User: My target is the proteasome lid subunit RPN8/RPN11 from Natronocella acetinitrilica, possibly just one domain of it: MLFSYNPRMRTVTLRPELREELAGLAVAAYPHEGCGVLLGDGTGDAIAVRAVATCANRADNPRREFLLDPEDYLAAERRAEATGQQVVGIWHSHPEGTAEPSRTDLEMAWGGWSYLIAATRADCMVDLRAWRLNGAGFVEEVIES

The starting design is an 84-residue minibinder: QKSSGDDVEELAKKIWDSMSEALRKELKELLRENRGKDPRDVKRAFVRFFEKNGLLDDPKSDRFKKRAFQLMQYFKKMIKKALQ

Structure prediction before any mutation:
């Protein structure tokens, strides 16, 4: 199996248990967008997710957008600090959609974080992809177990 | 009930409504210039902007600094609505 790796591609380590946990959280929010934070380690070209946390979605239209609850975000940040970790990214879901970022996702994004997007249906997650802001747009990251 | 999220949204609206149009443009430019940067660096720039312009009652408190990210998210949302 020979692939041409781009050395600039970023990786997100997400153990199978955390992938299954994220899928369950995302599906539980259906038909709303689920959302939350990713806690872990790393910067630059690689991050490792150590925990997934859910935030209540405070968006006005939670079927089509997300806005992380401020107190849930703060609690997750404190949890990371208590364990020597940091917020390394954000996750959210697209009910009946794709695991690709929308224009709104791009406009609201911050550099330095990974954005995991789960495509959900009523009873399952059908896709999960990772993205990072690079200049004016998102570039896809590689999720590794 | 969901008071903490409502409190931040109301604070953001209060601040936004108090800004001159010129100051809103400065905030928009600040957020645009820092779009691709680490959120912690952007948070520091945002706090300095608020301090410089006297936009919060207690901008130096740890609680304000912790809320800065959420305030930025609401301001980005408000700027997006204003462009529509």
């Amino acid at each position: 199996m020979l692939f041409s790796y781009n050395p600039r591609m970023r990786t997100v380590t997400l153990r199978p248990e955390l992938r299954e946990e994220l899928a369950g959280l995302a599906v539980a929010a259906y038909p709303h967008e689920g959302c939350g934070v990713l806690l872990g380690d790393g910067t630059g070209d690689a991050i490792a997710v150590r925990a997934v946390a859910t935030c209540a979605n405070r968006a006005d239209n939670p079927r089509r957008e997300f806005l992380l609850d401020p107190e849930d975000y703060l609690a997750a940040e404190r949890r990371a600090e208590a364990t020597g970790q940091q917020v390394v990214g954000i996750w959210h879901s697209h009910p009946e959609g794709t695991a690709e970022p929308s224009r709104t996702d791009l406009e609201m994004a911050w550099g330095g974080w990974s954005y995991l997007i789960a495509a959900t249906r009523a009873d399952c997650m059908v896709d999960l992809r990772a993205w990072r802001l690079n200049g004016a747009g998102f570039v896809e990251e590689v999720i590794e177990s | 009930q969901k008071s903490s999220g409502d409190d931040v949204e109301e604070l953001a609206k209060k601040i936004w409504d108090s800004m001159s149009e010129a100051l809103r443009k400065e905030l928009k430019e600040l957020l645009r210039e820092n779009r691709g940067k680490d959120p912690r660096d952007v948070k520091r720039a945002f706090v300095r902007f608020f301090e410089k312009n006297g936009l919060l009652d207690d901008p130096k408190s740890d609680r304000f600094k912790k809320r800065a990210f959420q305030l930025m998210q609401y301001f980005k949302k408000m700027i997006k609505k204003a462009l529509q």

How does it sit on the target?

Reply: The structures and binding changes here are all computed predictions, not lab measurements. Binder P39, V42, F69, M72, Q73 and K76 gather around target W110, while binder R35, K37 and K76 hydrogen-bond to the target backbone between L106 and G111. The binder's fourth helix also lies across a largely nonpolar patch formed by target L67, P70 and Y73.

User: With that as the reference, what does R35Q do?

Reply: Binder R35, in the second helix, rests against target L106 and hydrogen-bonds to the backbone of L106 and G111. The mutant ranks better and becomes the reference. Q35 keeps those bonds, adds others to the backbone of target E107 and A109, and meets L133. Binder K43 also gains a salt bridge to target E77. A shorter side chain that both donates and accepts hydrogen bonds probably suits this exposed backbone.

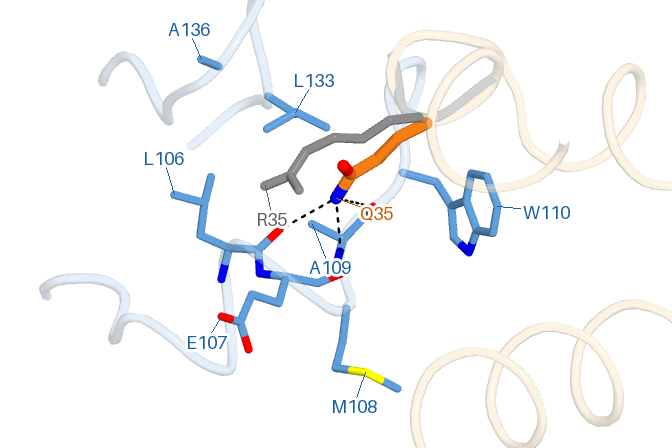
R35Q beside target L106, E107, A109 and L133, with the old side chain gray, the new one orange and target residues blue. These views use one predicted model apiece and draw its polar contacts as dashes; the description keeps to bonds found in a majority of the models.

User: What about G5S, Q35L, D38I and K43R?

Reply: Binder loop residues G5 and D38 skim the target near P70 and G111 respectively, Q35 bonds to its backbone, and K43 pairs with its E77. The combination is computed to be strongly unfavorable. No reliable pose emerges, so new contacts are unknown. Leucine cannot make glutamine's side-chain hydrogen bonds, a plausible cause, though the other changes may contribute.

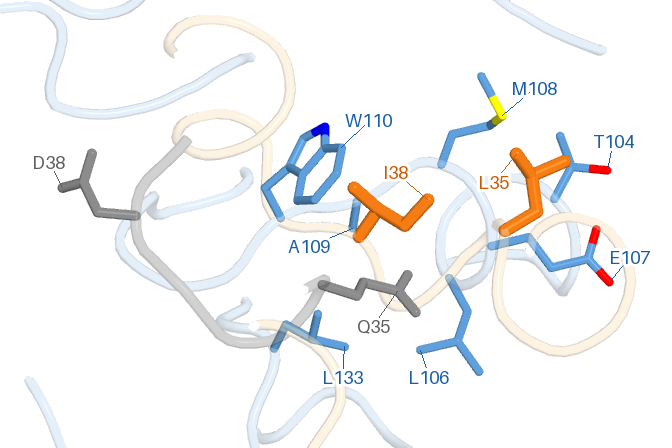
Q35L and D38I laid onto the earlier design's pose, near target L106, A109 and W110.

User: And Q73N alone?

Reply: Binder Q73, in the fourth helix, hydrogen-bonds to target W110 and the backbone of M108, and also lies against M108. This change is predicted to diminish binding sharply. N73 retains the W110 bond but loses M108, and the links from binder Q35 to target E107 and binder K43 to target E77 disappear. The amide is the same but sits on a shorter chain, so reach seems to matter.

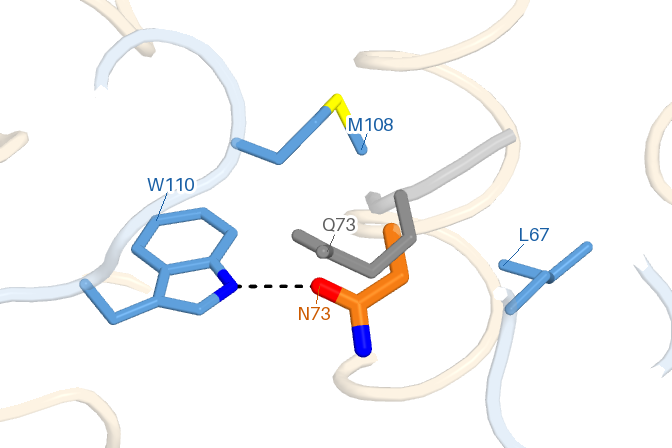
Q73N with target L67, M108 and W110.

User: How do K66E, Q70M and K80M fare?

Reply: All lie in the binder's fourth helix. K66 sits near the like-charged target R78, Q70 touches target P70, and K80 makes polar bonds to target T104 and E107. Together they are predicted to boost binding, and this mutant is the new reference.

E66 forms a salt bridge with target R78, M70 spreads over target L68, P70 and Y73, and M80 lies against target T104, E107 and M108. Binder K81 loses a salt bridge to target D60. Turning repulsion into attraction and covering more nonpolar surface could both help, but their shares cannot be separated.

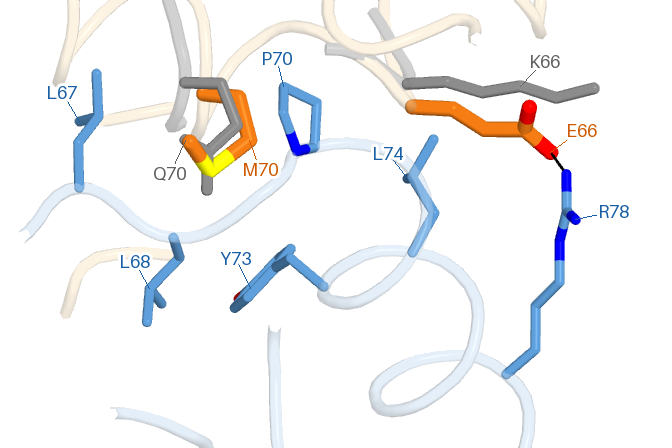
Q70M and K66E with target L68, P70, Y73 and R78.

User: What happens with K2S, K14A, R32K and R67N?

Reply: None of these binder residues, scattered from the opening loop to the fourth helix, holds a steady target contact. The set is computed to be favorable and is carried forward in the reference. N67 grazes target P70 and L74, and binder E66 now rests on L74. These small shifts do not really explain the gain.

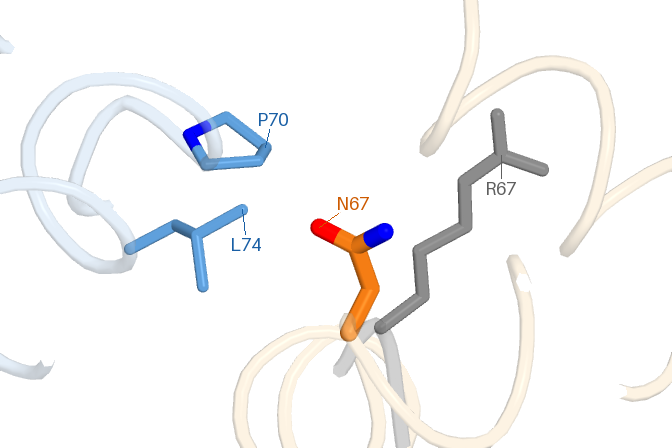
R67N near target P70 and L74.

User: What of F69V, M70A, M72F and K81R?

Reply: In the reference, binder F69 meets target Y73, W110 and W113, M70 covers the patch around target P70, M72 touches W110, and K81 again pairs with target D60. This mutant ranks far worse. V69 and F72 keep the same partners, but A70 reaches only P70 and R81 hardly meets D60. Binder Q35 also loses much of its backbone bonding. Smaller side chains at 69 and 70 may leave the interface underfilled, though neither change is isolated.

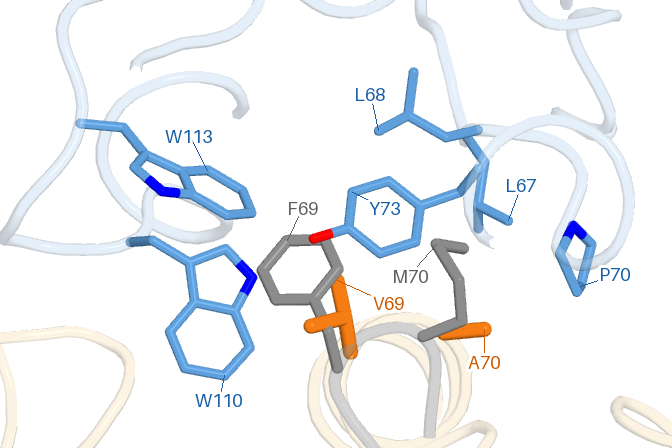
F69V and M70A with target L68, P70, Y73, W110 and W113.

User: And G36I, M70I and K76I?

Reply: Binder G36, in a loop, brushes target G111, and M70 covers target L68, P70 and Y73. Binder K76 lies along target M108 and W110 while bonding to the backbone of E107 and A109. The result is computed to be unfavorable. I36 gains target L133 and N134, and I70 keeps methionine's partners. I76 preserves the packing but not the hydrogen bonds, whose loss may outweigh the added contacts.

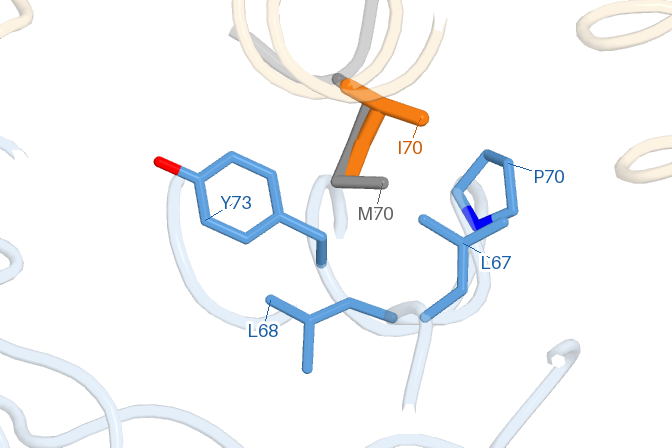
M70I against target L67, L68, P70 and Y73.

User: What does K81R do by itself?

Reply: Binder K81, near the end of the fourth helix, forms a salt bridge with target D60. Predicted binding is essentially unchanged, so the reference stays. R81 has only a faint contact with D60, while binder K77 settles against target L67 and M108. The bridge appears dispensable, and K81R alone is unlikely to explain the drop seen with F69V, M70A and M72F.

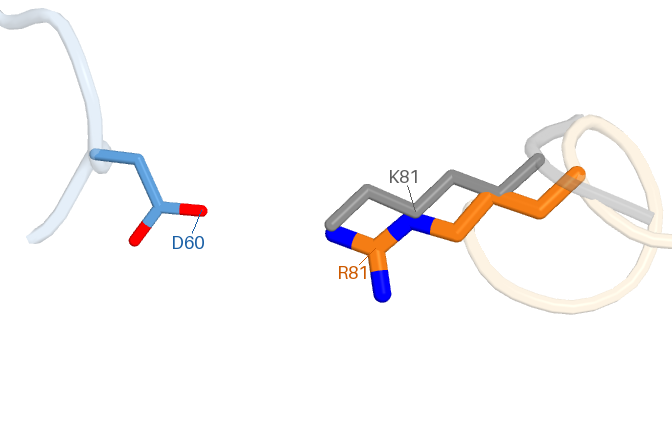
K81R beside target D60.

User: How about D6Y, E66W, K76F and K81Y?

Reply: Binder D6, in the first helix, has no steady partner in the reference. E66 and K81 pair with target R78 and D60, and K76 bonds to the target backbone. These changes are predicted to diminish binding greatly. The binder cannot be placed with confidence, so there are no contacts to read. Bulky aromatics might crowd the interface while removing its polar links.

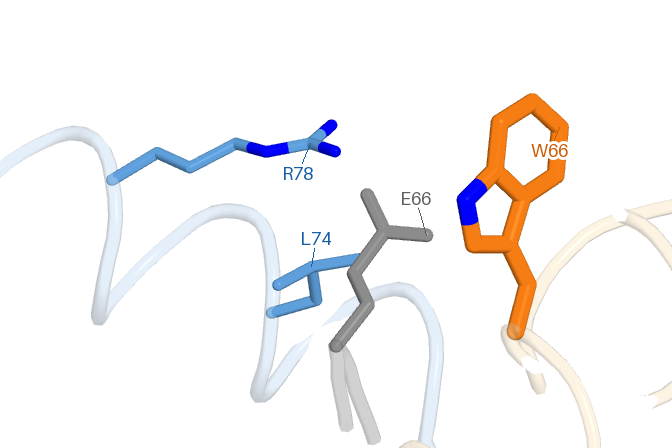
E66W overlaid on the earlier design's pose, with target L74 and R78.

User: What comes of Q35H, D38Y, M72T and K81L?

Reply: Binder Q35 bonds to the backbone of target L106, E107, A109 and G111, and D38 also shares a backbone bond with G111. M72 touches target W110, and K81 pairs with target D60. The mutant ranks much worse. H35 keeps only L106 among its hydrogen-bond partners, Y38 shifts to target G112, T72 still meets W110, and L81 loses contact. A weaker hold on the target backbone is one likely contributor.

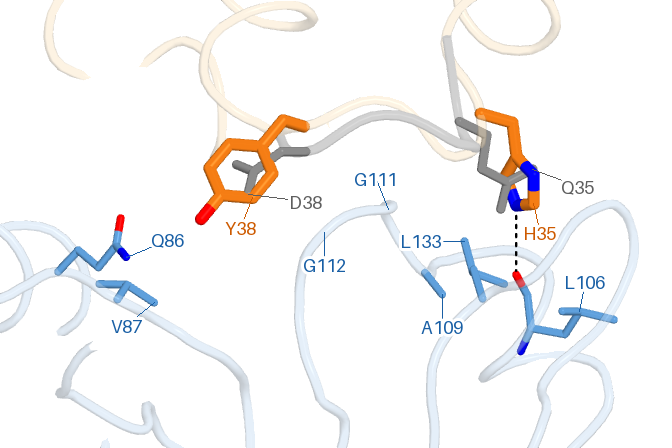
Q35H and D38Y with target L106, A109, G111, G112 and L133.

User: And Q35N, G36D and K76F?

Reply: Binder Q35 and K76 both bond to the backbone of target E107 and A109, while G36 lightly touches target G111. This set is computed to be highly unfavorable. N35 retains only its backbone bond to G111, D36 makes glancing contacts, and F76 holds only target M108. Asparagine is probably too short, and phenylalanine has no side-chain donor, so either could account for the loss.

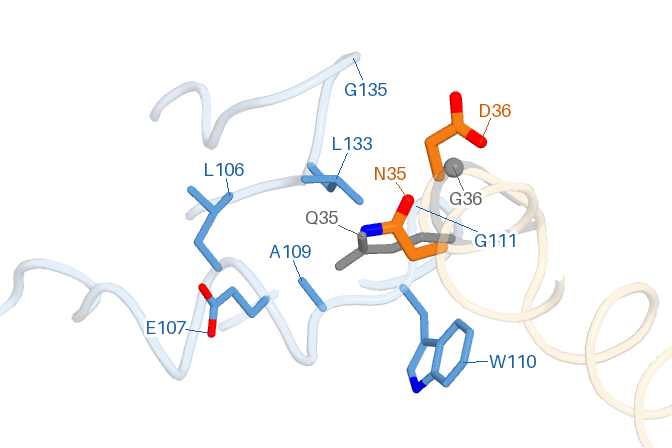
Q35N and G36D near target L106, E107, A109, G111 and G135.

User: What does R40Y do?

Reply: Binder R40, in the third helix, lies against target Q86 and hydrogen-bonds to it. With tyrosine, the design ranks far worse. Y40 leaves Q86 and only grazes target E77. Binder K43 loses its bridge to E77, and binder F69 comes off target W110. The large, rigid ring may fit poorly here and unsettle the surrounding interface.

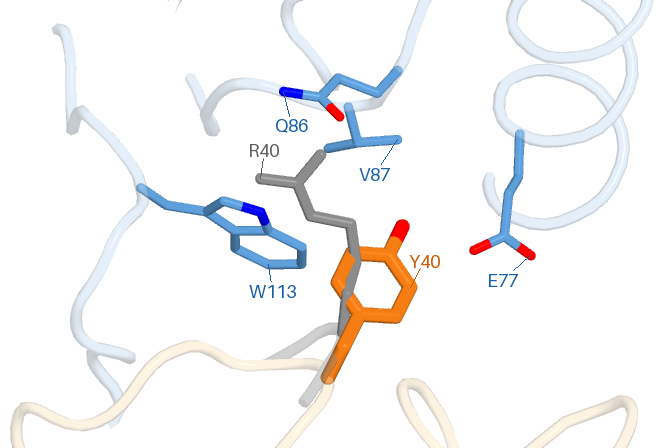
R40Y with target E77, Q86, V87 and W113.

User: What about G36N, R40H and K81L?

Reply: Binder G36 skims target G111, R40 holds target Q86, and K81 pairs with target D60. The mutant ranks about level with the reference and is not kept. N36 and H40 hydrogen-bond to the backbone of target G135 and V87 respectively, while L81 has no steady partner. Histidine, smaller than tyrosine, may supply a substitute polar link, although N36 could be masking a cost.

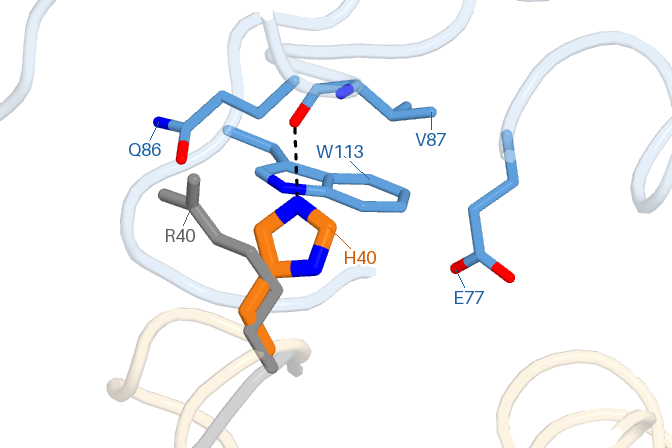
R40H among target E77, Q86, V87 and W113.

User: How do D6K, V8M, R40K and E66R compare?

Reply: Binder D6 has no lasting contact, V8 touches target P70, R40 bonds to target Q86, and E66 engages target L74 and R78. The changes are predicted to diminish binding. K6 stays free and M8 keeps P70, but K40 and R66 hardly reach their predecessors' partners. Losing the hydrogen bond at 40 and returning a positive charge beside R78 are both plausible causes.

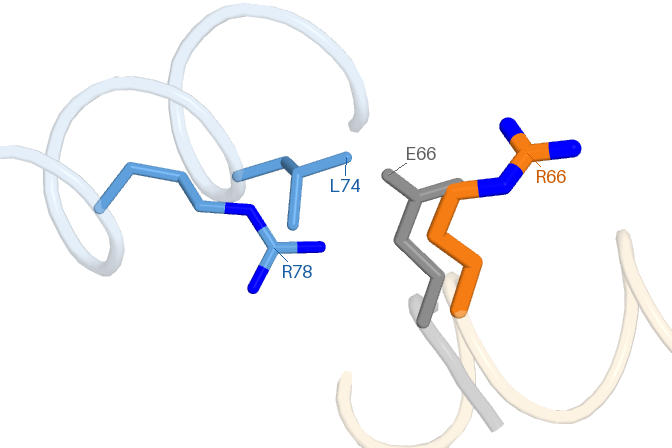
E66R beside target L74 and R78.

User: And Q35L, Y74A, K76V and K77V?

Reply: Binder Q35 and K76 bond to the target backbone, Y74 rests on target L67 and P70, and K77 brushes target D60, L67 and M108. The combination is computed to be very unfavorable. Its pose is too uncertain to interpret. The changes remove hydrogen-bonding groups along with an aromatic ring, and either loss might matter.

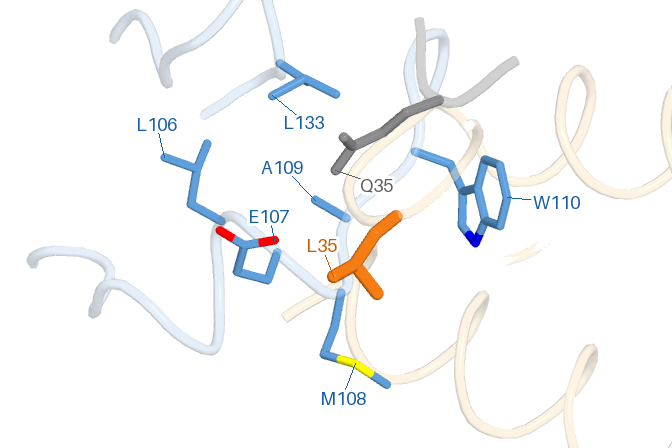
Q35L placed on the earlier design's pose, near target L106, E107, A109 and L133.

User: What happens with E66D?

Reply: Binder E66 lies on target L74 and forms a salt bridge with R78. The change is computed to be roughly neutral, leaving the reference in place. D66 keeps both contacts, and binder S3 gains a hydrogen bond to target R58. Negative charge seems to matter more than length at this position.

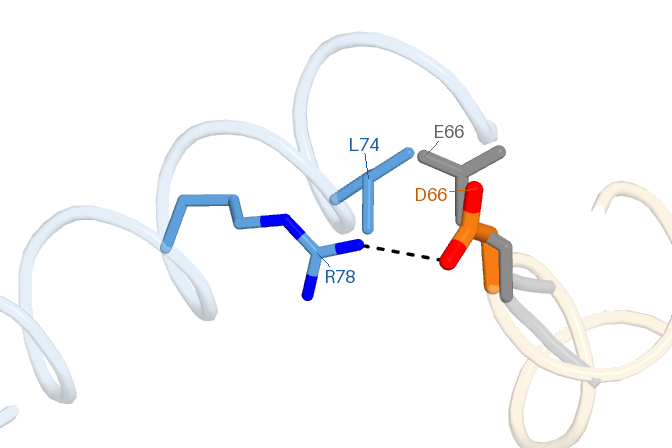
E66D with target L74 and R78.

User: What about S3E, F69W and K76L?

Reply: Binder S3, in the opening loop, has no steady partner. F69 sits against target Y73, W110 and W113, and K76 bonds to the backbone of target E107 and A109. This mutant ranks far worse. E3 remains free and W69 keeps the same aromatic neighbors, but L76 loses the backbone bonds, and binder Q35 slips from target L106 and L133. Every nonpolar replacement of K76 accompanies a drop, suggesting that its amine matters, although none is tested alone and tryptophan's bulk may also contribute.

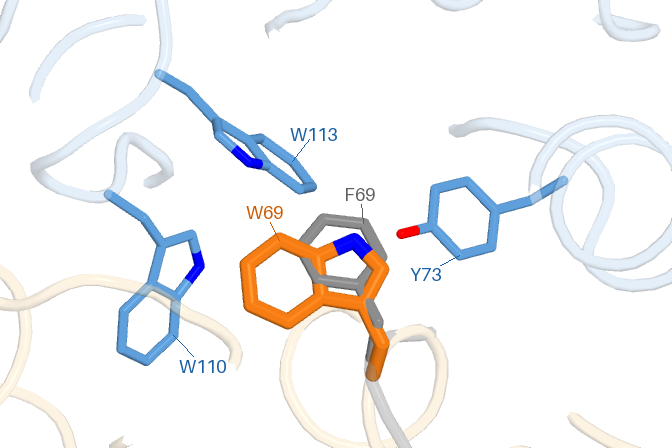
F69W against target Y73, W110 and W113.

User: Which design is best overall?

Reply: The reference carrying K2S, K14A, R32K, R35Q, K66E, R67N, Q70M and K80M ranks far better than the start, and its predicted interface is confident. Its sequence is: QSSSGDDVEELAKAIWDSMSEALRKELKELLKENQGKDPRDVKRAFVRFFEKNGLLDDPKSDRFKENAFMLMQYFKKMIMKALQ

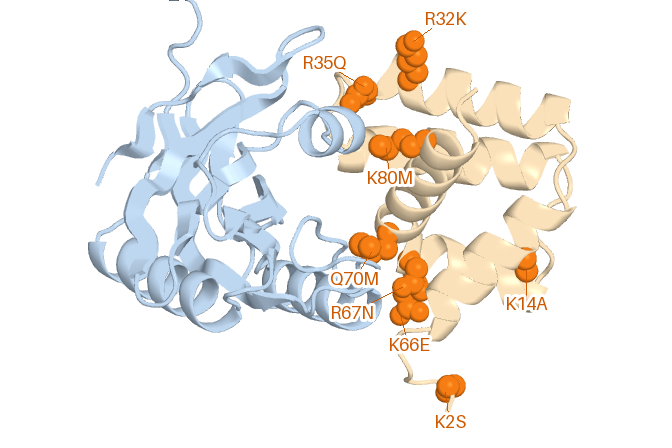
The whole final complex, with the target pale blue, the binder pale orange and side chains that differ from the start shown as orange spheres.

User: So what does this target want from a binder?

Reply: The predictions favor nonpolar packing around target W110, supplied by binder L31, P39, V42, F69 and M72, together with hydrogen bonds to the target backbone from L106 to G111. Those bonds suit glutamine at binder 35 and 73, each supported by a single change, and lysine at 76, supported only by combined changes.

Around that core, they favor an acidic residue at binder 66 facing target R78, with glutamate and aspartate about equal. The best design also uses M70 and Y74 over the target's P70 patch, M80 against target M108, and K43 opposite target E77. Binder 40 seems to need a side chain that finds a hydrogen bond near target Q86, such as arginine or possibly histidine, whereas the salt bridge at 81 looks optional.

The predictions argue most directly against shortening binder Q73 or placing tyrosine at 40. With less certainty, they disfavor leucine, histidine or asparagine at 35, nonpolar residues at 76, a positive charge at 66, and shrinking 69 and 70 together.